The target is Csn2, a type II-A CRISPR-associated protein from Treponema: MKLVHPDIKNQIIFSENKVNVLTIENKTFFTEFVSELFSQYSGNEGKFILSEDDKELSIPKTCELILNPINLDINNKQNLNKIYSILKQSISDEYNYLKTCTIKSEILKHIDDVLLSLDIPLKRSEELDLISIFKAVNISFETEYTNLLEKIIDYISASVELNQIKCFVFINLKQFLNFKDLSELYKFARYIKINLFLIEGAYTSTKEDCEKSYIIDKDLCEIY

The starting design is an 87-residue minibinder: MRFWDNPRLTRELLRELRRFARDDPELFDRFEEFLEMFARAGFSFRSFANFLNLYYRLFGGGSDERQAELARILRRFQNRFREAQRQ

Co-folded model of the target and the binder:
């Protein structure tokens, strides 16, 4: 897997045992780089090309872009929709389907009795959707965490399992995690064989041999 | 929930995981390594269970039935750790 952009001479090459760290010291270029990457992550056209084995990959389908780890929400719409689909499928056998139909009919029957007691001309949907029932009882992930690192790891795990994300791009992650926590995150990423890409506004030297450092200095010179 | 504060239940968990992975000693070594790592980091049993289930799904090479067996083991011990903490 590699990431290329025409304004950058070097290619960002992802490997199983390396974490790519791009430091962009020029603030204007940092903003332009992150803004374009975010735009393409959001589904728009742009100059970034993500590829593997000479085949172009979809950035939105392959990557997660994380600008603020404090606001990570494992209960986002994409994850919950995937969970609701899994739950619906798990009870789609004939026995559970019939049981579900019986329960839905009983709910709708009771609602009809309530509507009949009113002088107001009201109607309801003909069907009661099972996924809407799951939403009504707030089926969701537990979100109590000991610290930010646990929250990040749990979010990554869900994104990999539910959405098959292969690459996690963090903006200024080193401002949120100390060296110990970064080292632990790198270990988790290595165990599940996902790619980490860190984009930083300032160079922070770690003594970790697993970091592959790229620097674009204030004058836009590439150092690696 | 700090499951490493109950060494008896932790040993029972390791025995169950060893039995589950008895045909794959390398897999059990990974499970033990992950348990130590999560305990050292002070993470919850829930986070450990989520990670173990994910790791097995990706690299365990097992059937859906084997995945479900692991999930049942981990869910059972999550309940046991929760119960032991309430005493």
């Amino acid at each position: 897997m590699k990431l290329v952009h025409p304004d950058i001479k070097n290619q960002i090459i992802f490997s199983e045992n390396k974490v790519n760290v791009l430091t962009i010291e020029n603030k204007t270029f940092f903003t332009e780089f992150v803004s374009e990457l975010f735009s393409q992550y959001s589904g728009n056209e742009g100059k970034f090309i993500l590829s593997e084995d000479d085949k172009e990959l979809s950035i939105p389908k392959t990557c997660e872009l994380i600008l603020n780890p404090i606001n990570l929400d494992i209960n986002n719409k994409q994850n919950l929709n995937k969970i609701y689909s899994i739950l619906k499928q798990s009870i789609s056998d004939e026995y559970n389907y019939l049981k579900t139909c019986t329960i839905k009919s009983e709910i709708l029957k009771h609602i009809d009795d309530v509507l009949l007691s009113l002088d107001i001309p009201l109607k309801r949907s003909e069907e009661l959707d099972l996924i809407s029932i799951f939403k009504a009882v707030n089926i969701s992930f537990e979100t109590e965490y000991t610290n930010l690192l646990e929250k990040i790891i749990d979010y990554i795990s869900a994104s990999v399992e539910l959405n098959q994300i292969k690459c996690f791009v963090f903006i200024n992650l080193k401002q949120f995690l100390n060296f110990k926590d970064l080292s632990e995150l790198y270990k988790f990423a290595r165990y599940i064989k996902i790619n980490l890409f860190l984009i930083e506004g300032a160079y922070t030297s770690t003594k970790e041999d697993c970091e592959k450092s790229y620097i674009i200095d204030k004058d836009l010179c590439e150092i690696y | 929930m700090r499951f490493w504060d109950n060494p008896r239940l932790t040993r029972e968990l390791l025995r169950e995981l060893r039995r589950f992975a008895r045909d794959d000693p390398e897999l059990f070594d990974r499970f033990e390594e992950f348990l130590e790592m999560f305990a050292r980091a002070g993470f919850s049993f829930r986070s450990f269970a989520n990670f173990l289930n994910l790791y097995y799904r990706l690299f365990g090479g097992g059937s859906d039935e084997r995945q479900a067996e692991l999930a049942r083991i981990l869910r059972r011990f999550q309940n046991r750790f929760r119960e032991a903490q309430r005493q």

The site is largely helical. Target residues L149, I153, F188, Y191 and I192 form a hydrophobic surface, accompanied by acidic E150, D154 and E161 and basic K187. The binder meets it with helix 2, helix 3 and the loop between them. Every residue numbered above 100 below belongs to the target, and the rest belong to the binder.

All structures and binding effects described here are computed predictions, not measurements. Each mutant is compared with its parent, the best design so far.

Q: Does F34R make the design a weaker binder of Csn2?

A: Yes, it is predicted to be far weaker. In the parent, F34 on helix 2 rests against target Y191. With arginine there, the binder cannot be placed reliably, which suggests that a charge fits poorly in this nonpolar spot.

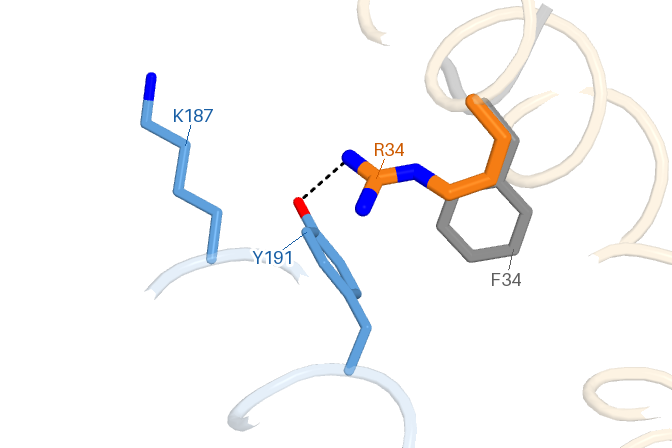
F34R beside target K187 and Y191, with the old side chain gray, the new one orange and target residues blue. The close-ups each come from a single predicted structure, whose polar contacts are dashed; the discussion ignores those that don't recur across predictions.

Q: What verdict would you give F43I+S44T+R57G?

A: Neutral; predicted binding is flat, and the parent stays. In the loop, I43 still touches target L149 and E150 but loses I153 and F188, while T44 keeps serine's hydrogen bonds to E150. G57 gives up the salt bridge to E161. New contacts elsewhere, including binder F38 against I153, may compensate.

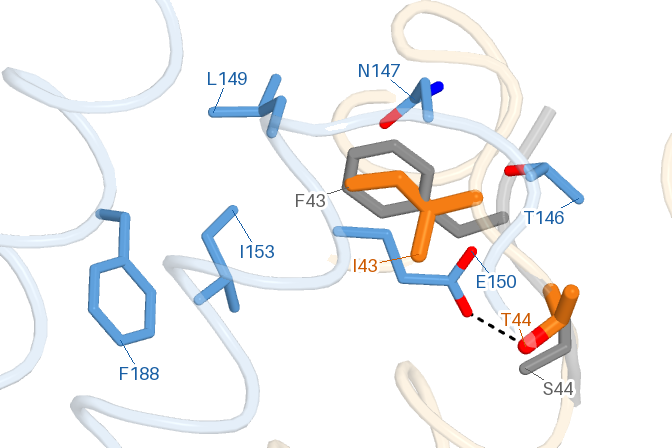
F43I+S44T with target L149, E150, I153 and F188.

Q: Should the L58I mutant bind worse than the parent?

A: Yes, it is expected to bind worse. Both side chains lie against target I192 from helix 3, so the contacts do not explain the loss. Isoleucine branches closer to the backbone and may suit the helix less well.

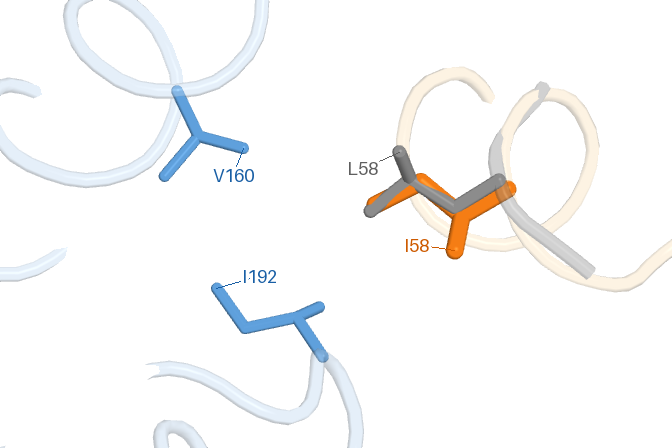
L58I near target V160 and I192.

Q: How would F51M+R57Y+F59W change engagement with the target?

A: It greatly weakens modelled engagement. On helix 3, M51 keeps target F188 but loses I192, and Y57 forfeits the E161 salt bridge. W59 retains I192 and K193, adding a hydrogen bond to the I192 backbone. Losing R57 is tolerated in the earlier triple mutant, so suspicion falls on the other swaps, though neither is isolated.

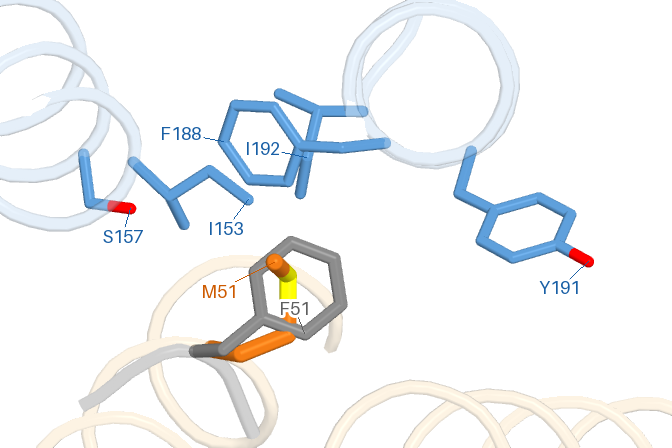
F51M among target I153, F188, Y191 and I192.

Q: Does A71R weaken binding?

A: No, computed binding is essentially unchanged, and the swap is not kept. A71 on helix 4 has no lasting target contact, whereas arginine forms a salt bridge with E161. Such a pair may barely repay the cost of displacing water.

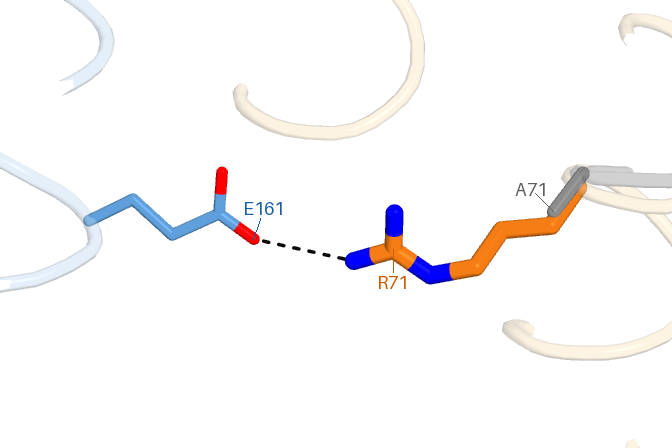
A71R with target E161.

Q: What is the verdict on L58P?

A: Unfavourable; predicted binding drops sharply. Position 58 lets go of target I192, while binder M37 loses Y191 and L54 loses E161. Proline lacks the backbone hydrogen that a helix needs, so it probably distorts helix 3.

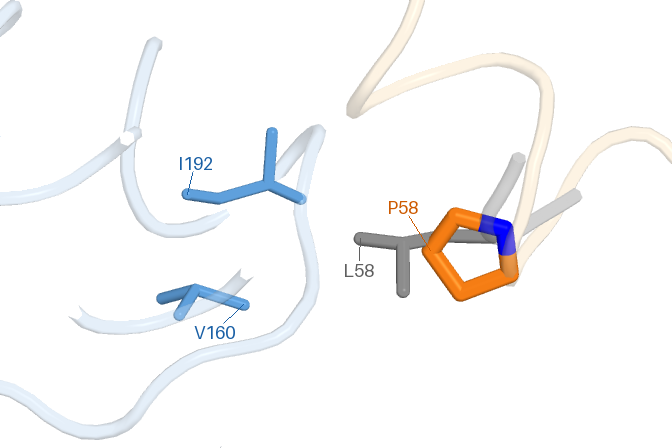
L58P near target V160 and I192.

Q: Would you expect N50G+F51I+L58Y to bind worse than the parent?

A: Yes, far worse in the prediction. G50 loses the hydrogen bond to target D154. I51 keeps F188 but trades I192 for I153, and Y58 leaves I192 for E161. Uncovering I192 is a plausible cause, as is placing a flexible glycine in helix 3, but the effects cannot be separated.

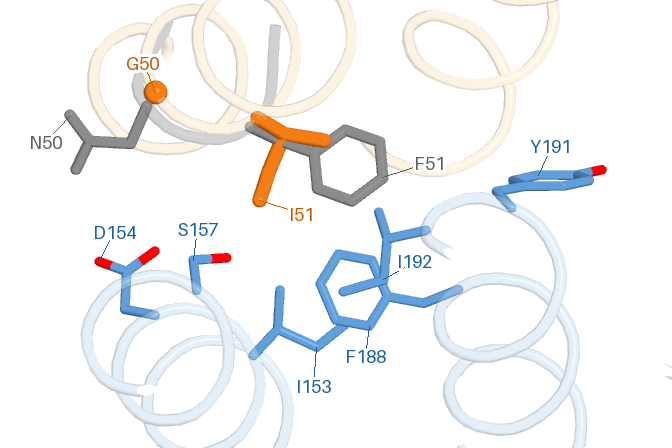
N50G+F51I with target I153, D154, F188 and I192.

Q: What would L54K do to engagement with Csn2?

A: It severely weakens predicted engagement. L54 on helix 3 nestles among target S157, E161 and I192. Although lysine could in principle pair with E161, the mutant has no dependable bound structure, suggesting that this position needs nonpolar packing.

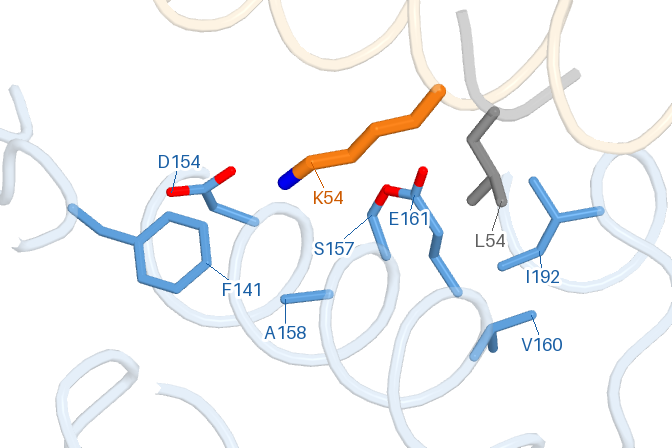
L54K among target S157, V160, E161 and I192.

Q: Does R46H+S47R+L54Y make a weaker binder?

A: Yes, a much weaker one by prediction. In the parent, R46 forms salt bridges with target E142 and D154, S47 hydrogen-bonds to E150, and L54 sits against I192. The mutant's placement is uncertain. Lost charge pairing or crowding along helix 3 could be responsible.

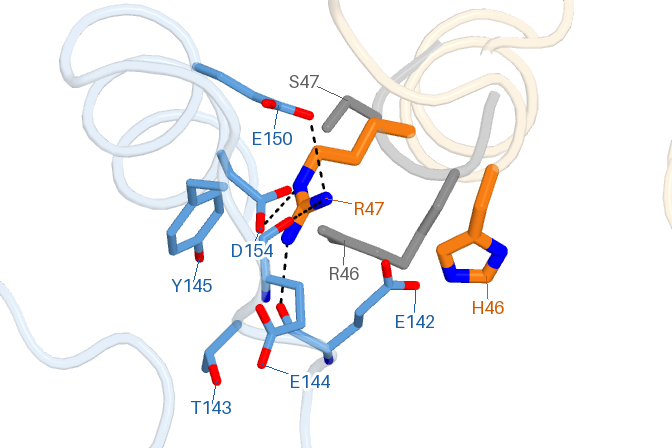
R46H+S47R with target E142, E144, E150 and D154.

Q: How would you judge S47F?

A: Unfavourable; computed binding falls steeply. The small serine lies against target E150 and hydrogen-bonds to it, while phenylalanine yields no convincing complex. Together with the mutant containing S47R, this suggests there is little room here.

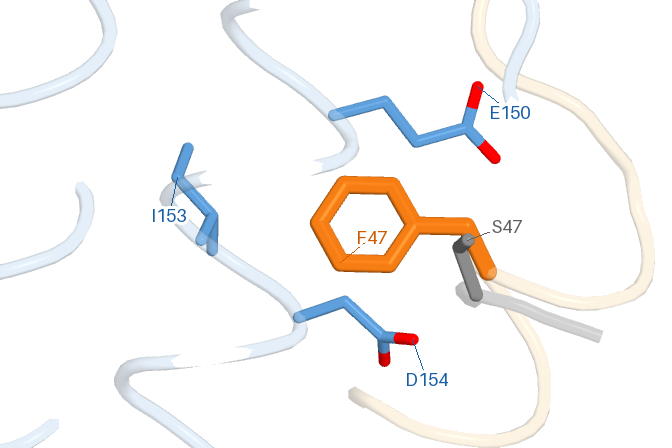
S47F beside target E150, I153 and D154.

Q: Should M37D bind the target worse than the parent does?

A: No, it is predicted to bind better, and it becomes the parent. Methionine on helix 2 lies across target F188 and Y191. Aspartate still touches F188, and it adds a salt bridge to K187 and a hydrogen bond to Y191. These bonds at the edge of the hydrophobic surface apparently outweigh the nearby negative charge of E184. Binder F51 also gains contact with Y191, and S47 bonds to D154.

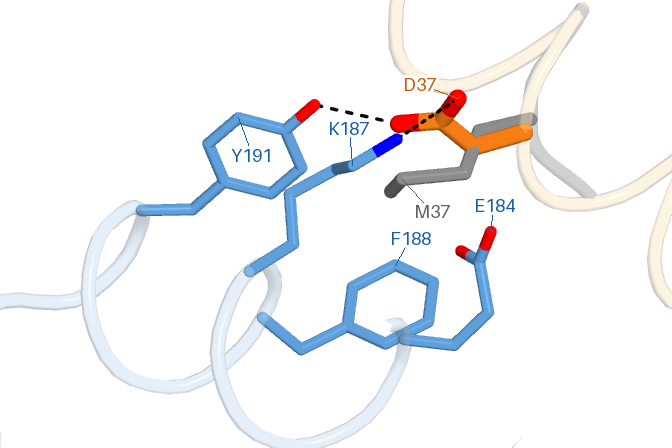
M37D with target E184, K187, F188 and Y191.

Q: How would R11E+E33D+F34I change engagement?

A: It strengthens modelled engagement, and all three swaps join M37D in the new parent. Position 11 on helix 1 has no stable target contact in either form, while D33 and I34 both stay against Y191, although the hydrogen bond from E33 is gone. Binder D37 now also presses against K187 and Y191, and N50 takes over from S47 in bonding to D154. Smaller side chains may let helix 2 settle closer, but no single swap can take the credit.

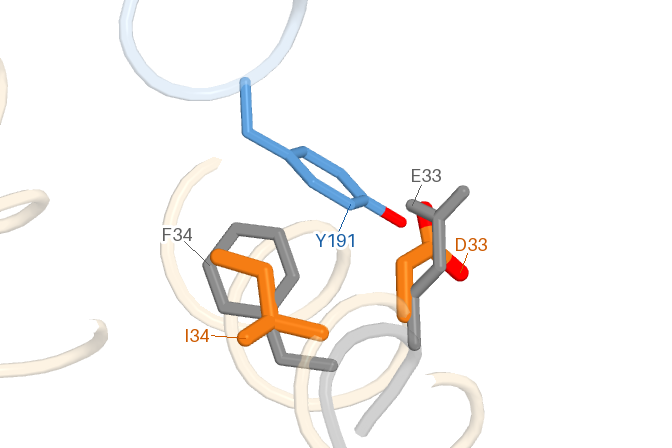
E33D+F34I beside target Y191.

Q: Does R30V+D37A+F43L make binding weaker?

A: No, predicted binding is about the same, so the parent stands. V30 only grazes target Y191, A37 keeps just F188, and L43 loses I153 while holding L149, E150 and F188. A new salt bridge from binder R40 to E184 may offset the losses. The polar bonds of D37 thus seem dispensable in this combination.

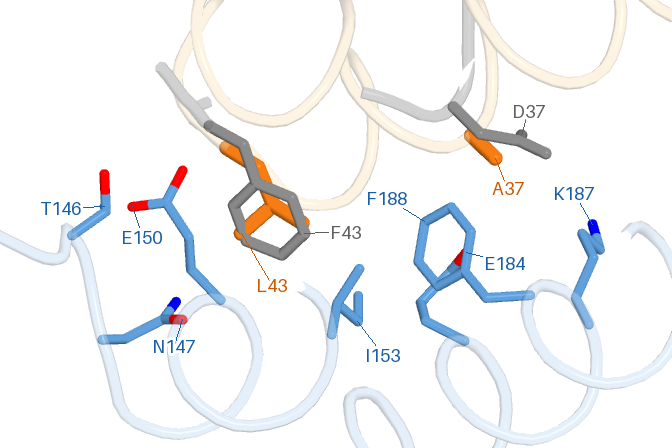
D37A+F43L with target E150, I153, K187 and F188.

Q: What verdict does I34R+F38Q+F43L earn?

A: Unfavourable; expected binding goes far down. R34 still touches target Y191, but binder D33 and D37 no longer pack against it, and positions 37, 38 and 43 all lose F188. Since F43L is tolerated in the previous mutant, the polar swaps on helix 2 are the likelier cause, in line with F34R alone.

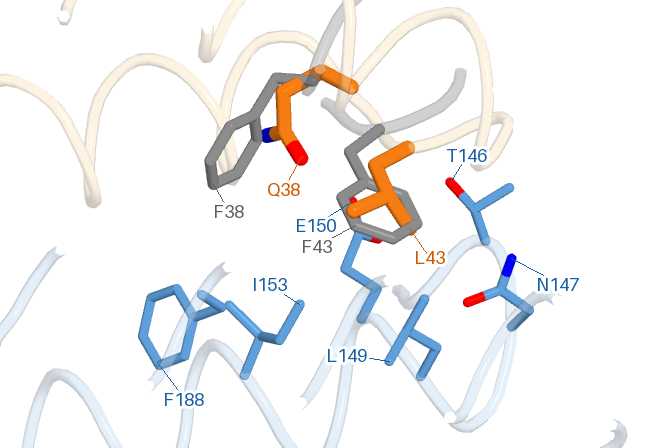
F38Q+F43L with target L149, E150, I153 and F188.

Q: Is A84I likely to bind worse than the parent?

A: No, it is predicted to bind about equally, and it is not carried forward. Neither alanine nor isoleucine at this helix 4 position makes lasting contact with the target.

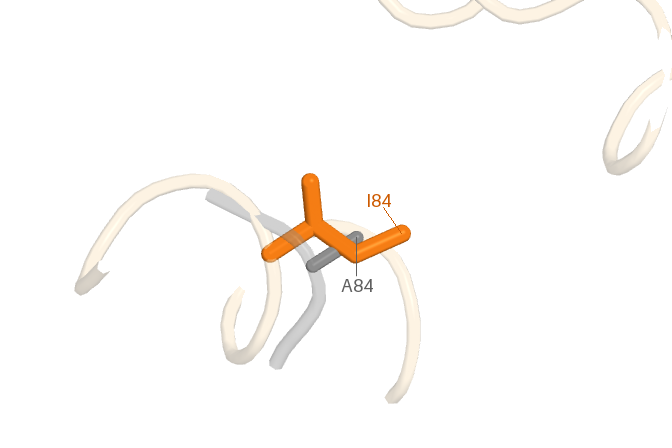
A84I, with no target residue near enough to draw.

Q: How would R30K+F43Y+R57Q affect engagement?

A: It leaves computed engagement much as it is, and the parent stays. K30 loses target Y191, and Q57 merely brushes E161. Y43 keeps E150 and F188, exchanging L149 and I153 for T146. The arginines at 30 and 57 again look replaceable.

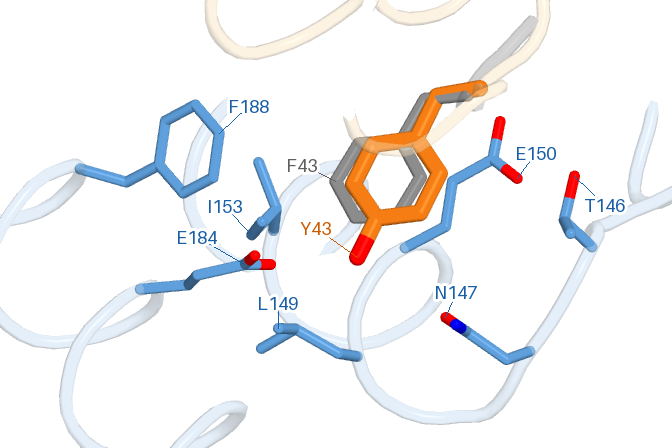
F43Y among target T146, L149, E150, I153 and F188.

Q: Does E32R make the design a weaker binder?

A: No, predicted binding holds level, and the swap is left out. Position 32 is on helix 2, but neither side chain engages the target steadily, which probably explains why reversing its charge matters so little.

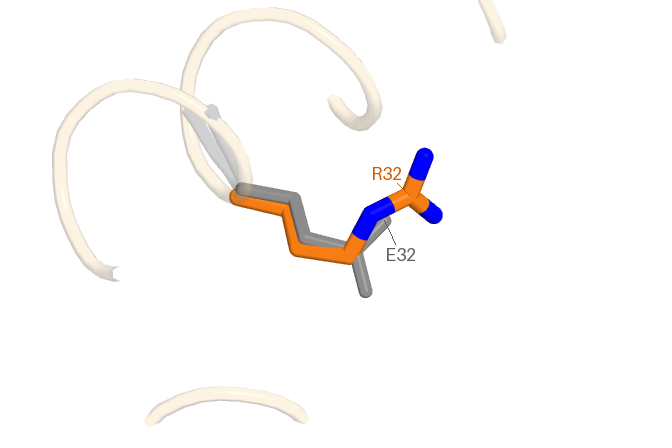
E32R, with no target residue close enough to show.

The best design carries R11E+E33D+F34I+M37D. It has a confidently modelled interface and is predicted to bind far better than the start.

Its sequence is: MRFWDNPRLTEELLRELRRFARDDPELFDRFEDILEDFARAGFSFRSFANFLNLYYRLFGGGSDERQAELARILRRFQNRFREAQRQ

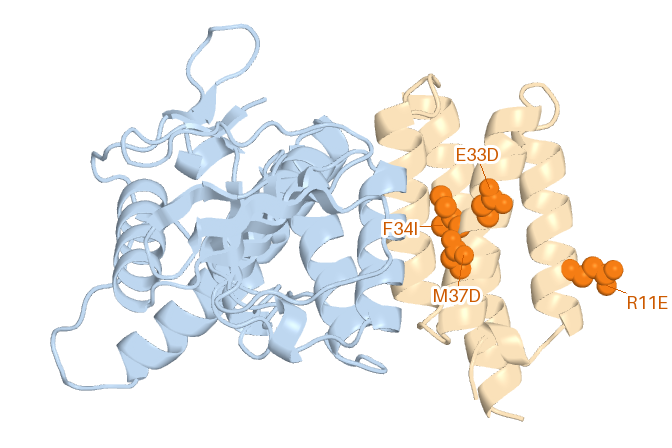
The whole final complex, with the target pale blue, the binder pale orange and side chains that differ from the start as orange spheres.

On this target, the predictions favor hydrophobic cover over F188, Y191 and I192, supplied by binder I34, F38, F51, L54, L58 and F59. Leucine is the best of the residues tried at 54 and 58, while position 43 accepts several large, mostly nonpolar side chains. Polar partners surround this core. Binder S44 and a small S47 bond to target E150, R46 and N50 meet D154, and D37 reaches K187 and Y191. Aspartate improves on methionine at 37, though alanine serves in one combination.

The predictions argue against positive charge at 34 or 54, bulk at 47, proline or isoleucine at 58, and combinations that strip packing from target F188 or I192. Salt bridges to E161, and lone swaps away from the interface, appear to matter little.